A minibinder against protein fem-1 B from Portunus trituberculatus

The starting design is a 64-residue minibinder whose two helices, joined by a loop, lie against a mostly helical surface near the C-terminal end of the fem-1 B sequence shown. All structures and binding effects here come from computation, not from experiment.

Target: MGGSPSIQVPVCECSRIDDLPYKVYEAAEKGHLSIISQYLREKGHVNAAYKQETMLHAACKNGRENVVHFLLHKKSLCVNLRNGYNATALMLAAENGYLECVKHLLANNSTCKIELFCKNNEEHTAADIAHLSNHQEVAYYLTSFLQVSKLLSNLQMVS

Starting design: MSELEKKKRELKKKRVKQLENAINAFDYLKKQSSGSKYSGIFKEFEEKMDKAKKILKKLKEELK

Predicted structure:
Amino acid sequence: MGGSPSIQVPVCECSRIDDLPYKVYEAAEKGHLSIISQYLREKGHVNAAYKQETMLHAACKNGRENVVHFLLHKKSLCVNLRNGYNATALMLAAENGYLECVKHLLANNSTCKIELFCKNNEEHTAADIAHLSNHQEVAYYLTSFLQVSKLLSNLQMVS
Amino acid sequence: MSELEKKKRELKKKRVKQLENAINAFDYLKKQSSGSKYSGIFKEFEEKMDKAKKILKKLKEELK
Repeated sequence: MGGSPSIQVPVCECSRIDDLPYKVYEAAEKGHLSIISQYLREKGHVNAAYKQETMLHAACKNGRENVVHFLLHKKSLCVNLRNGYNATALMLAAENGYLECVKHLLANNSTCKIELFCKNNEEHTAADIAHLSNHQEVAYYLTSFLQVSKLLSNLQMVS
Repeated sequence: MSELEKKKRELKKKRVKQLENAINAFDYLKKQSSGSKYSGIFKEFEEKMDKAKKILKKLKEELK
């Protein structure tokens, strides 16, 4: 291996690429997994966006939990990408009251961990958004998850 | 009882409350997931929750 000098930043798995075909974006909106699966088999980018929204955004905005579950099993998926309104997919699921999508996102065991405290352009977290959108069950689920996560991360083991 | 001992006791009481709240919140989360197959973070939470319960038990004994 040659000792190359400085190299361009490696390709980032969390890069958004605005080349998602509309029909694949629409499949995510409608919950049509076969079209999405074929797109990915043909080397489509899981993080590609149509008008600044990824398939994960589309699925979460429309409550397509089968698509959310499928996408979350892709190792290169970036769960925290922001759309043109600076919103994550979690925020869109929270805004629209889709508890099962929220559950899938929070249970995600990929290398790209969900960011629970990030804020949109209005300085709202996903929990704030769920509350303001009158989705009390989603808001309570998010708040409960944050409480458990925060406390457990602060547990100290006595040697 | 000295002021230092009072401060340590109050800190233990706060930690007990935080642990109880987290345990109750986790019980809620488990109920919400009973009909679903959510893996990953819940397995990690469950393991850490066992440790949290042991810590809670010890703190309550120290506060007797």

On the binder's first helix, Ala22, Ala25, Phe26, Tyr28 and Leu29 follow the target helix from Leu151 back to Tyr140. On the second, Tyr38 and Ile41 meet the target around Ala107, while Phe45, Lys48 and Met49 gather around Leu152. Throughout, residues numbered up to 64 are the binder's, and higher numbers are the target's.

The first mutant is L29F+S36D+Y38F. Leu29 rests against the target's Tyr141, Ser144, Phe145 and Val148, Ser36 has no stable contact, and Tyr38 hydrogen-bonds to Glu100 beside Lys103, His104 and Ala107. Think of this combination as a large downgrade to predicted binding. No reliable pose emerges. A ring at 29 may crowd the target helix, and Phe38 cannot make the hydrogen bond, but the edits are not tested separately.

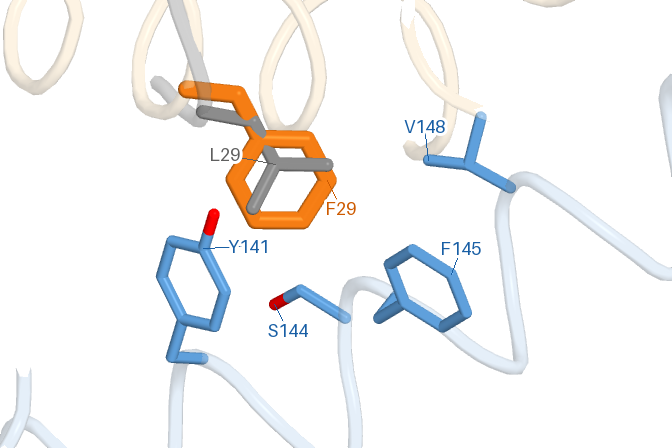
L29F near Tyr141, Ser144, Phe145 and Val148, with the old side chain in gray, the new one in orange and target residues in blue. Throughout, dashed lines are the polar contacts of just the one model drawn; the text follows the consensus of the predictions, so the two can differ.

L19I changes a first-helix leucine that only grazes the target's Leu151 and Leu155. Predicted binding under L19I is improved. Ile19 settles against Leu151, while Tyr38 loses touch with Ala107. Branching closer to the backbone may suit this spot, though the contacts offer only a partial explanation. This becomes the best design so far, and L19I is carried forward.

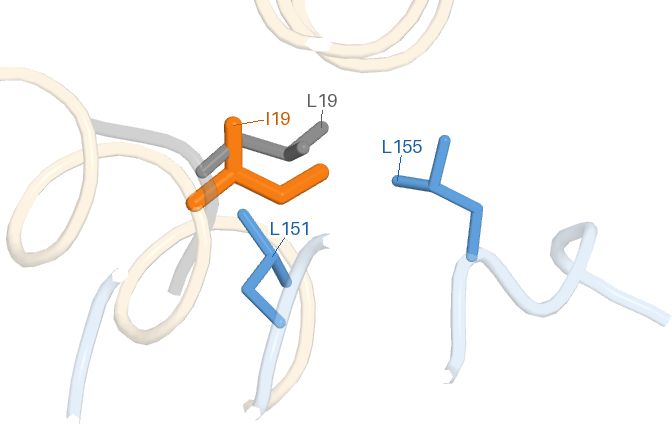
L19I beside the target's Leu151 and Leu155.

I41V shortens a second-helix residue that leans on the target's Ala107. Here's what I41V does in the model: it leaves affinity about the same. Val41 still reaches Ala107, and Tyr38 regains its contact there, so the extra carbon of isoleucine seems to add little. Ile41 stays.

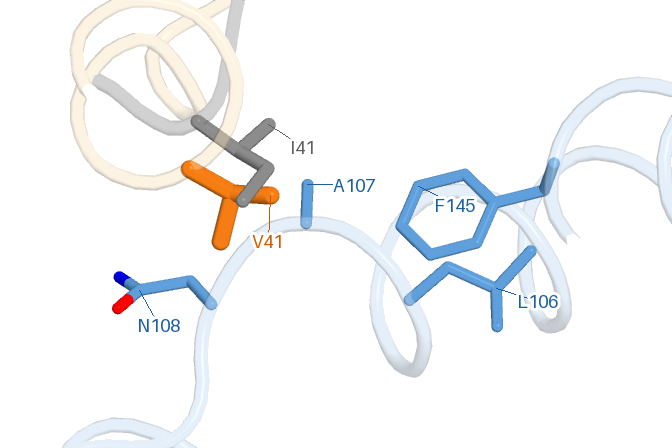
I41V among the target's Leu106, Ala107, Asn108 and Phe145.

S33D+K37V+Y38M alters the loop and the start of the second helix. Ser33 hydrogen-bonds to the target's Tyr141, Lys37 lies against His104, and Tyr38 bonds to Glu100 while touching Lys103 and His104. In this mutant, computed target binding is enhanced. Asp33 merely brushes Lys103, but Val37 covers Lys103, His104 and Ala107, and Met38 fits among Lys103, Leu106, Ala107 and Phe145. Leu29 lets go of Val148. Broader nonpolar packing probably outweighs the lost hydrogen bonds, although no single edit can be credited. All three join L19I in the best design so far.

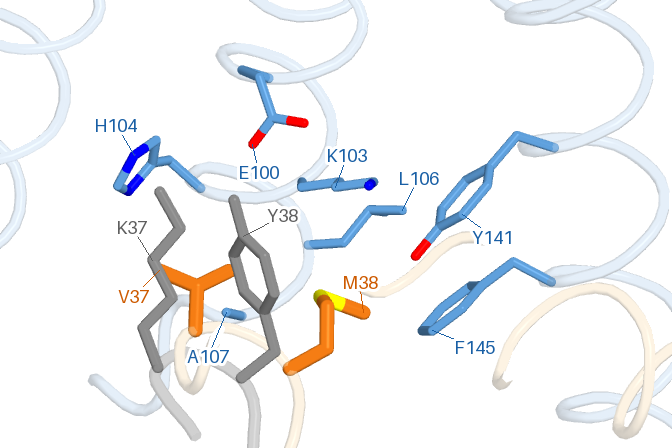
Y38M and K37V with the target's Glu100, Lys103, His104, Leu106, Ala107 and Phe145.

R15L replaces a first-helix arginine that skims the target's Leu151, Asn154, Leu155, Gln156 and Val158. Think of R15L as a neutral edit for predicted binding. Leu15 only grazes Leu155, and Phe26 slips off Val148. Position 15 seems too peripheral for a nonpolar side chain to bury much surface, and Arg15 stays.

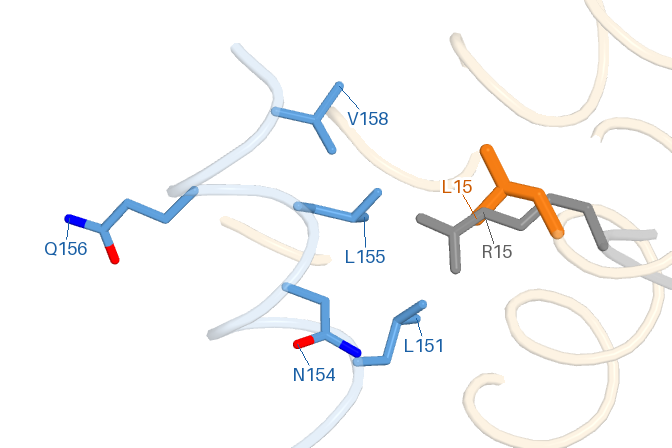
R15L near the target's Leu151, Asn154, Leu155, Gln156 and Val158.

I19M puts a longer, flexible side chain where Ile19 meets the target's Leu151. Modelled binding under I19M is preserved. Met19 keeps that contact, and Ala22 gains one with Gln147. The site apparently accepts more than one shape, so branching is not a requirement. Ile19 is retained.

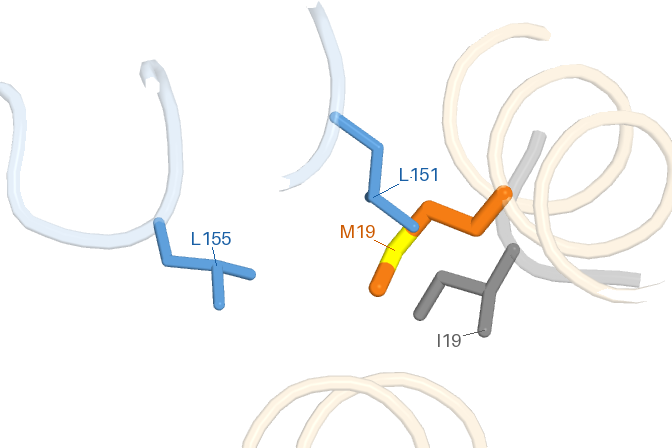
I19M beside the target's Leu151 and Leu155.

K58F changes a lysine late in the second helix that lies against the target's Met157. Here's what K58F is expected to do: it keeps affinity roughly unchanged. Phe58 finds no lasting partner, which suggests that the contact with the target's tail is worth little. The edit is not kept.

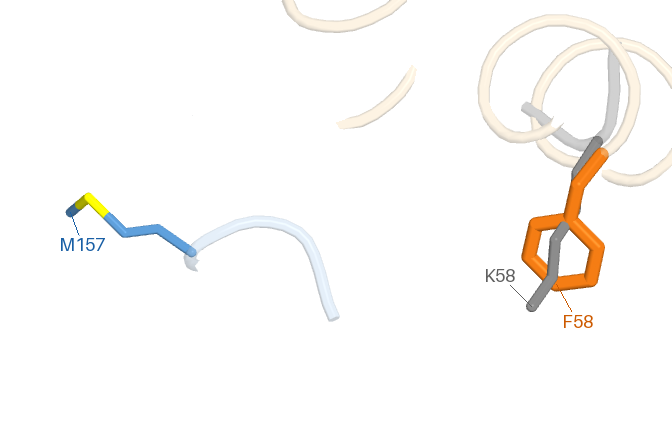
K58F near the target's Met157.

In K12Y+L29E+V37D, the replaced Lys12 is in faint contact with the target's Val158 and Ser159, Leu29 sits against Tyr141, Ser144 and Phe145, and Val37 covers Lys103, His104 and Ala107. For this mutant, predicted target binding is sharply diminished. The model cannot place the binder with confidence. Burying carboxylates where Leu29 and Val37 were would cost them their contact with water, a plausible cause, though the edits' shares are unknown. None is kept.

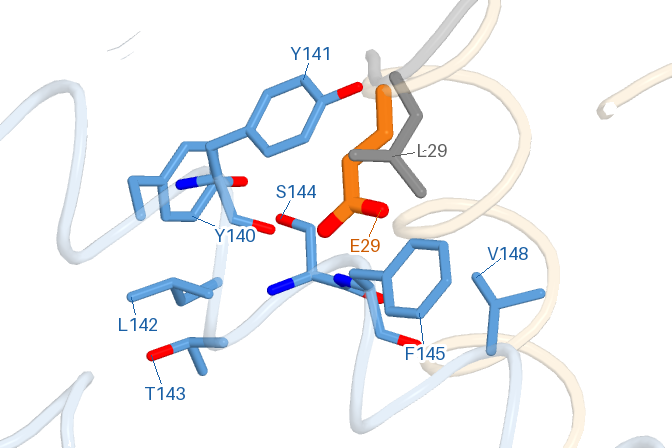
L29E near the target's Tyr141, Ser144, Phe145 and Val148, with the mutant laid onto the earlier design's pose.

A25Y+I55F+L59F adds aromatic rings to both helices. Ala25 sits against the target's Ser144, Ile55 rests on Leu155, and Leu59 just reaches Val158. Think of this set as a major downgrade to computed binding. The pose becomes uncertain. Tyrosine may not fit where alanine lets the helices approach closely, but either phenylalanine could also contribute. The set is dropped.

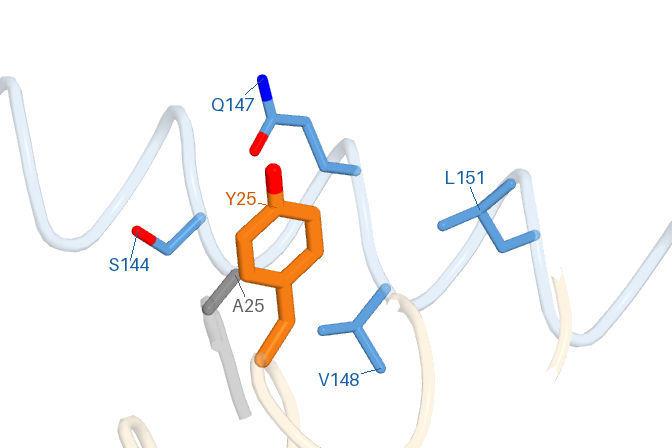
A25Y with the target's Ser144, Gln147, Val148 and Leu151.

F26Y+Y28H+I41W edits Phe26, which touches the target's Val148, Tyr28, which spans Tyr140, Tyr141 and Ser144, and Ile41, which touches Ala107. Predicted binding under these edits is severely impaired. The binder shifts. Tyr26 stays on Val148, His28 retains only Tyr140, now with a hydrogen bond, and Trp41 contacts Leu106, Lys113, Leu116 and Phe145, with hydrogen bonds to the backbone of Leu106 and Ile114. Meanwhile Ile19 trades Leu151 for Leu155, Ala25 leaves Ser144, and Val37 leaves Lys103. The bulky tryptophan may gain its contacts by displacing the binder, though it is not tested alone. The edits are discarded.

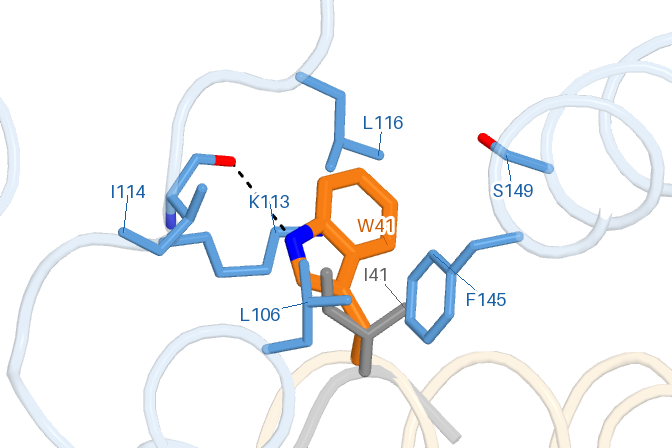
I41W among the target's Leu106, Lys113, Ile114, Leu116 and Phe145, with the old binder laid onto the new pose.

I19D+F45Y+K58E makes three positions more polar or acidic. Ile19 touches the target's Leu151, Phe45 lies across Phe145, Val148, Ser149 and Leu152, and Lys58 touches Met157. Here's what the trio does to modelled affinity: it leaves it about level. Asp19 still meets Leu151, Tyr45 keeps only Val148 and Leu152, and Glu58 has no steady partner. New contacts from Met49 and Ala52 to Leu151, and from Ala22 to Gln147, may compensate. Position 19 is perhaps exposed enough to tolerate a charge. The best design so far is unchanged.

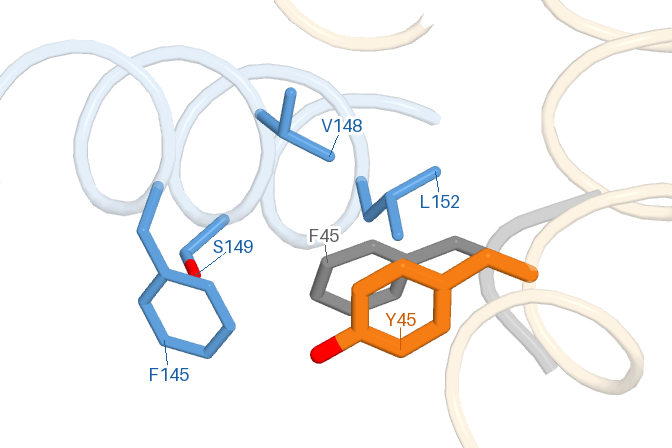
F45Y with the target's Phe145, Val148, Ser149 and Leu152.

Y28S removes the first-helix ring that lies over the target's Tyr140, Tyr141 and Ser144. In mutant Y28S, predicted target binding is diminished. Ser28 makes no stable contact, and Gln32 loses its backbone hydrogen bond to Lys103. Serine is probably too short to cover the two target tyrosines, and losing that support may loosen the end of the helix. Tyr28 stays.

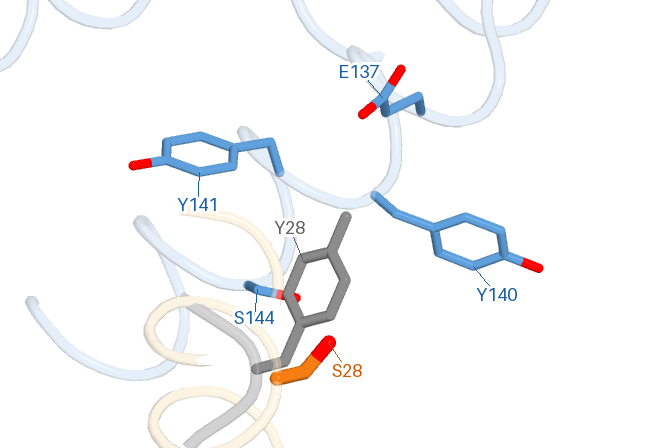
Y28S near the target's Glu137, Tyr140, Tyr141 and Ser144.

R15I+M38L+K48V replaces Arg15, which skims the target's tail, Met38, which sits among Lys103, Leu106, Ala107 and Phe145, and Lys48, which rests on Leu152. Think of this mutant as a downgrade to expected binding. Ile15 has no steady contact, Leu38 swaps Phe145 for Tyr141, and Val48 adds Leu151. Met49 moves from Leu152 to Val148 and Leu151, while Ile19 and Phe26 lose their partners. Leucine may lack methionine's reach, or the new branched residues may disturb the helices; the contacts cannot separate these ideas. None is adopted.

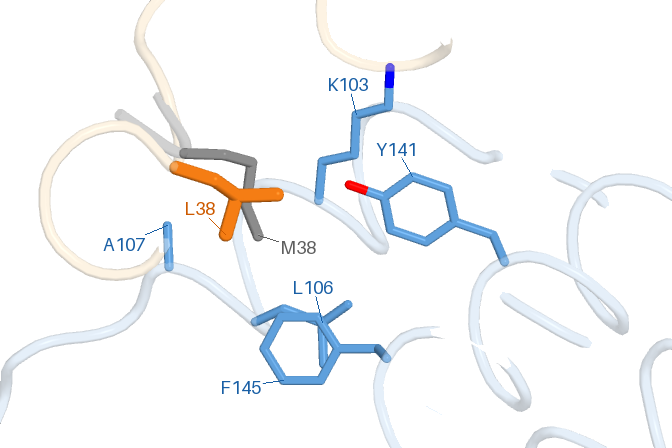
M38L among the target's Lys103, Leu106, Ala107, Tyr141 and Phe145.

N21D adds a charge at a first-helix asparagine that just brushes the target's Gln147. Computed binding under N21D is preserved. Asp21 makes the same glancing contact, probably remaining in water at the rim. Asn21 stays.

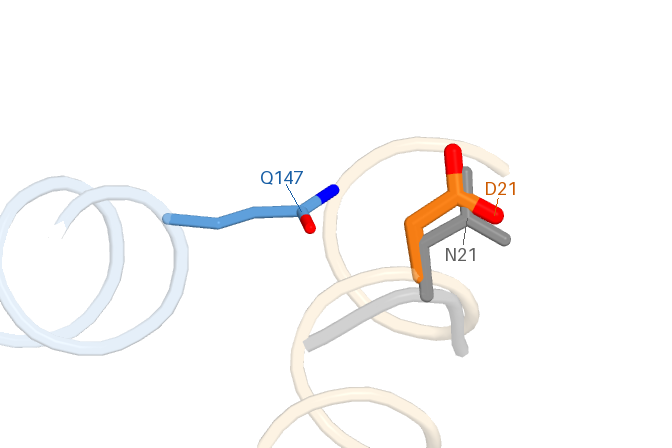
N21D beside the target's Gln147.

Q32S+V37E+M38Y works in and around the loop. Gln32 touches the target's Tyr141 and makes a backbone hydrogen bond to Lys103, while Val37 and Met38 together cover Lys103, His104, Leu106, Ala107 and Phe145. Here's what these edits are predicted to do: they lower affinity. Ser32 keeps the old contacts and adds a hydrogen bond to Lys103. Glu37 leaves its patch to bond with His69, and Tyr38 restores the bond to Glu100 but misses Leu106 and Phe145. Exposed hydrogen bonds appear to be a poor trade for nonpolar packing here. The set is not kept.

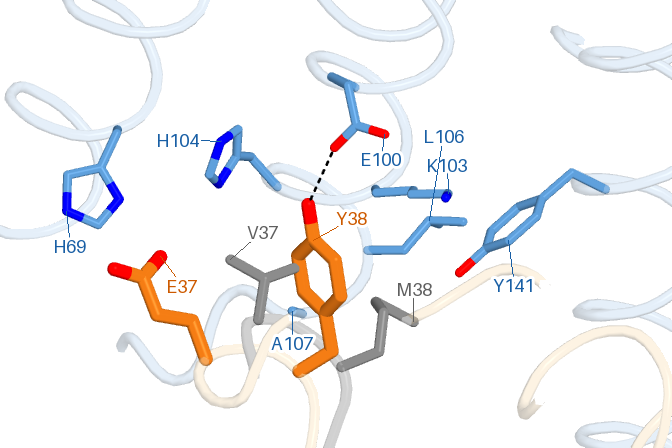
M38Y and V37E with the target's His69, Glu100, Lys103, His104, Leu106 and Ala107.

Q18M+I19F+F26D changes the first helix, where Gln18 grazes the target's Leu151, Ile19 rests on it, and Phe26 lies against Val148. For this mutant, modelled target binding is diminished. Met18 only brushes Leu151 and Asn154, Phe19 touches both Leu151 and Leu155, and Asp26 hardly reaches Val148. Swapping a ring for a charge beside that valine is a likely cost, though it is not isolated. These edits are dropped.

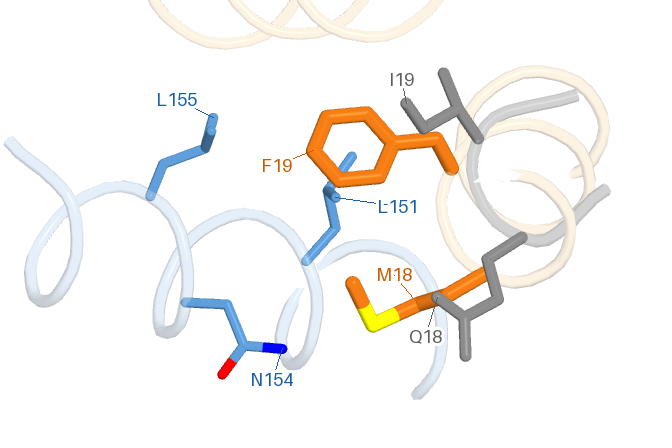
I19F and Q18M near the target's Leu151, Asn154 and Leu155.

The best design overall carries L19I+S33D+K37V+Y38M. Its predicted binding is far better than that of the starting design, and its interface is modelled with confidence.

Final design: MSELEKKKRELKKKRVKQIENAINAFDYLKKQDSGSVMSGIFKEFEEKMDKAKKILKKLKEELK

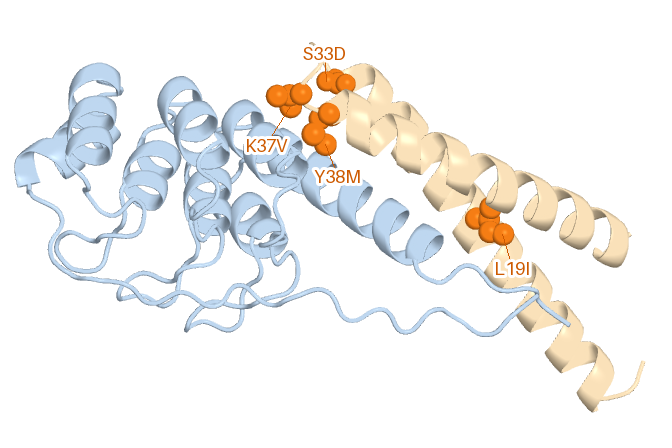
The whole final complex, with the target in pale blue, the binder in pale orange and the side chains that differ from the start as orange spheres.

For this target, the predictions favor mainly nonpolar cover of the helix from Tyr140 to Leu152 and of the neighboring patch from Lys103 to Ala107. The clearest single-edit evidence supports a large ring at binder position 28, tyrosine over serine, and isoleucine or methionine over leucine at 19. Isoleucine and valine serve equally at 41. Combined edits suggest keeping a small residue at 25, nonpolar Phe26 and Leu29, and Val37 with flexible Met38, which arrived together with Asp33. An aromatic residue at 45 covers Val148 and Leu152, while the rim positions 15, 21 and 58 tolerate change without predicted gain.

The predictions argue against shrinking Tyr28 to serine and, less certainly because the edits came in groups, against bulky rings at 25, 29 or 41, acidic residues at 26, 29 or 37, and giving up packing near the loop for extra hydrogen bonds.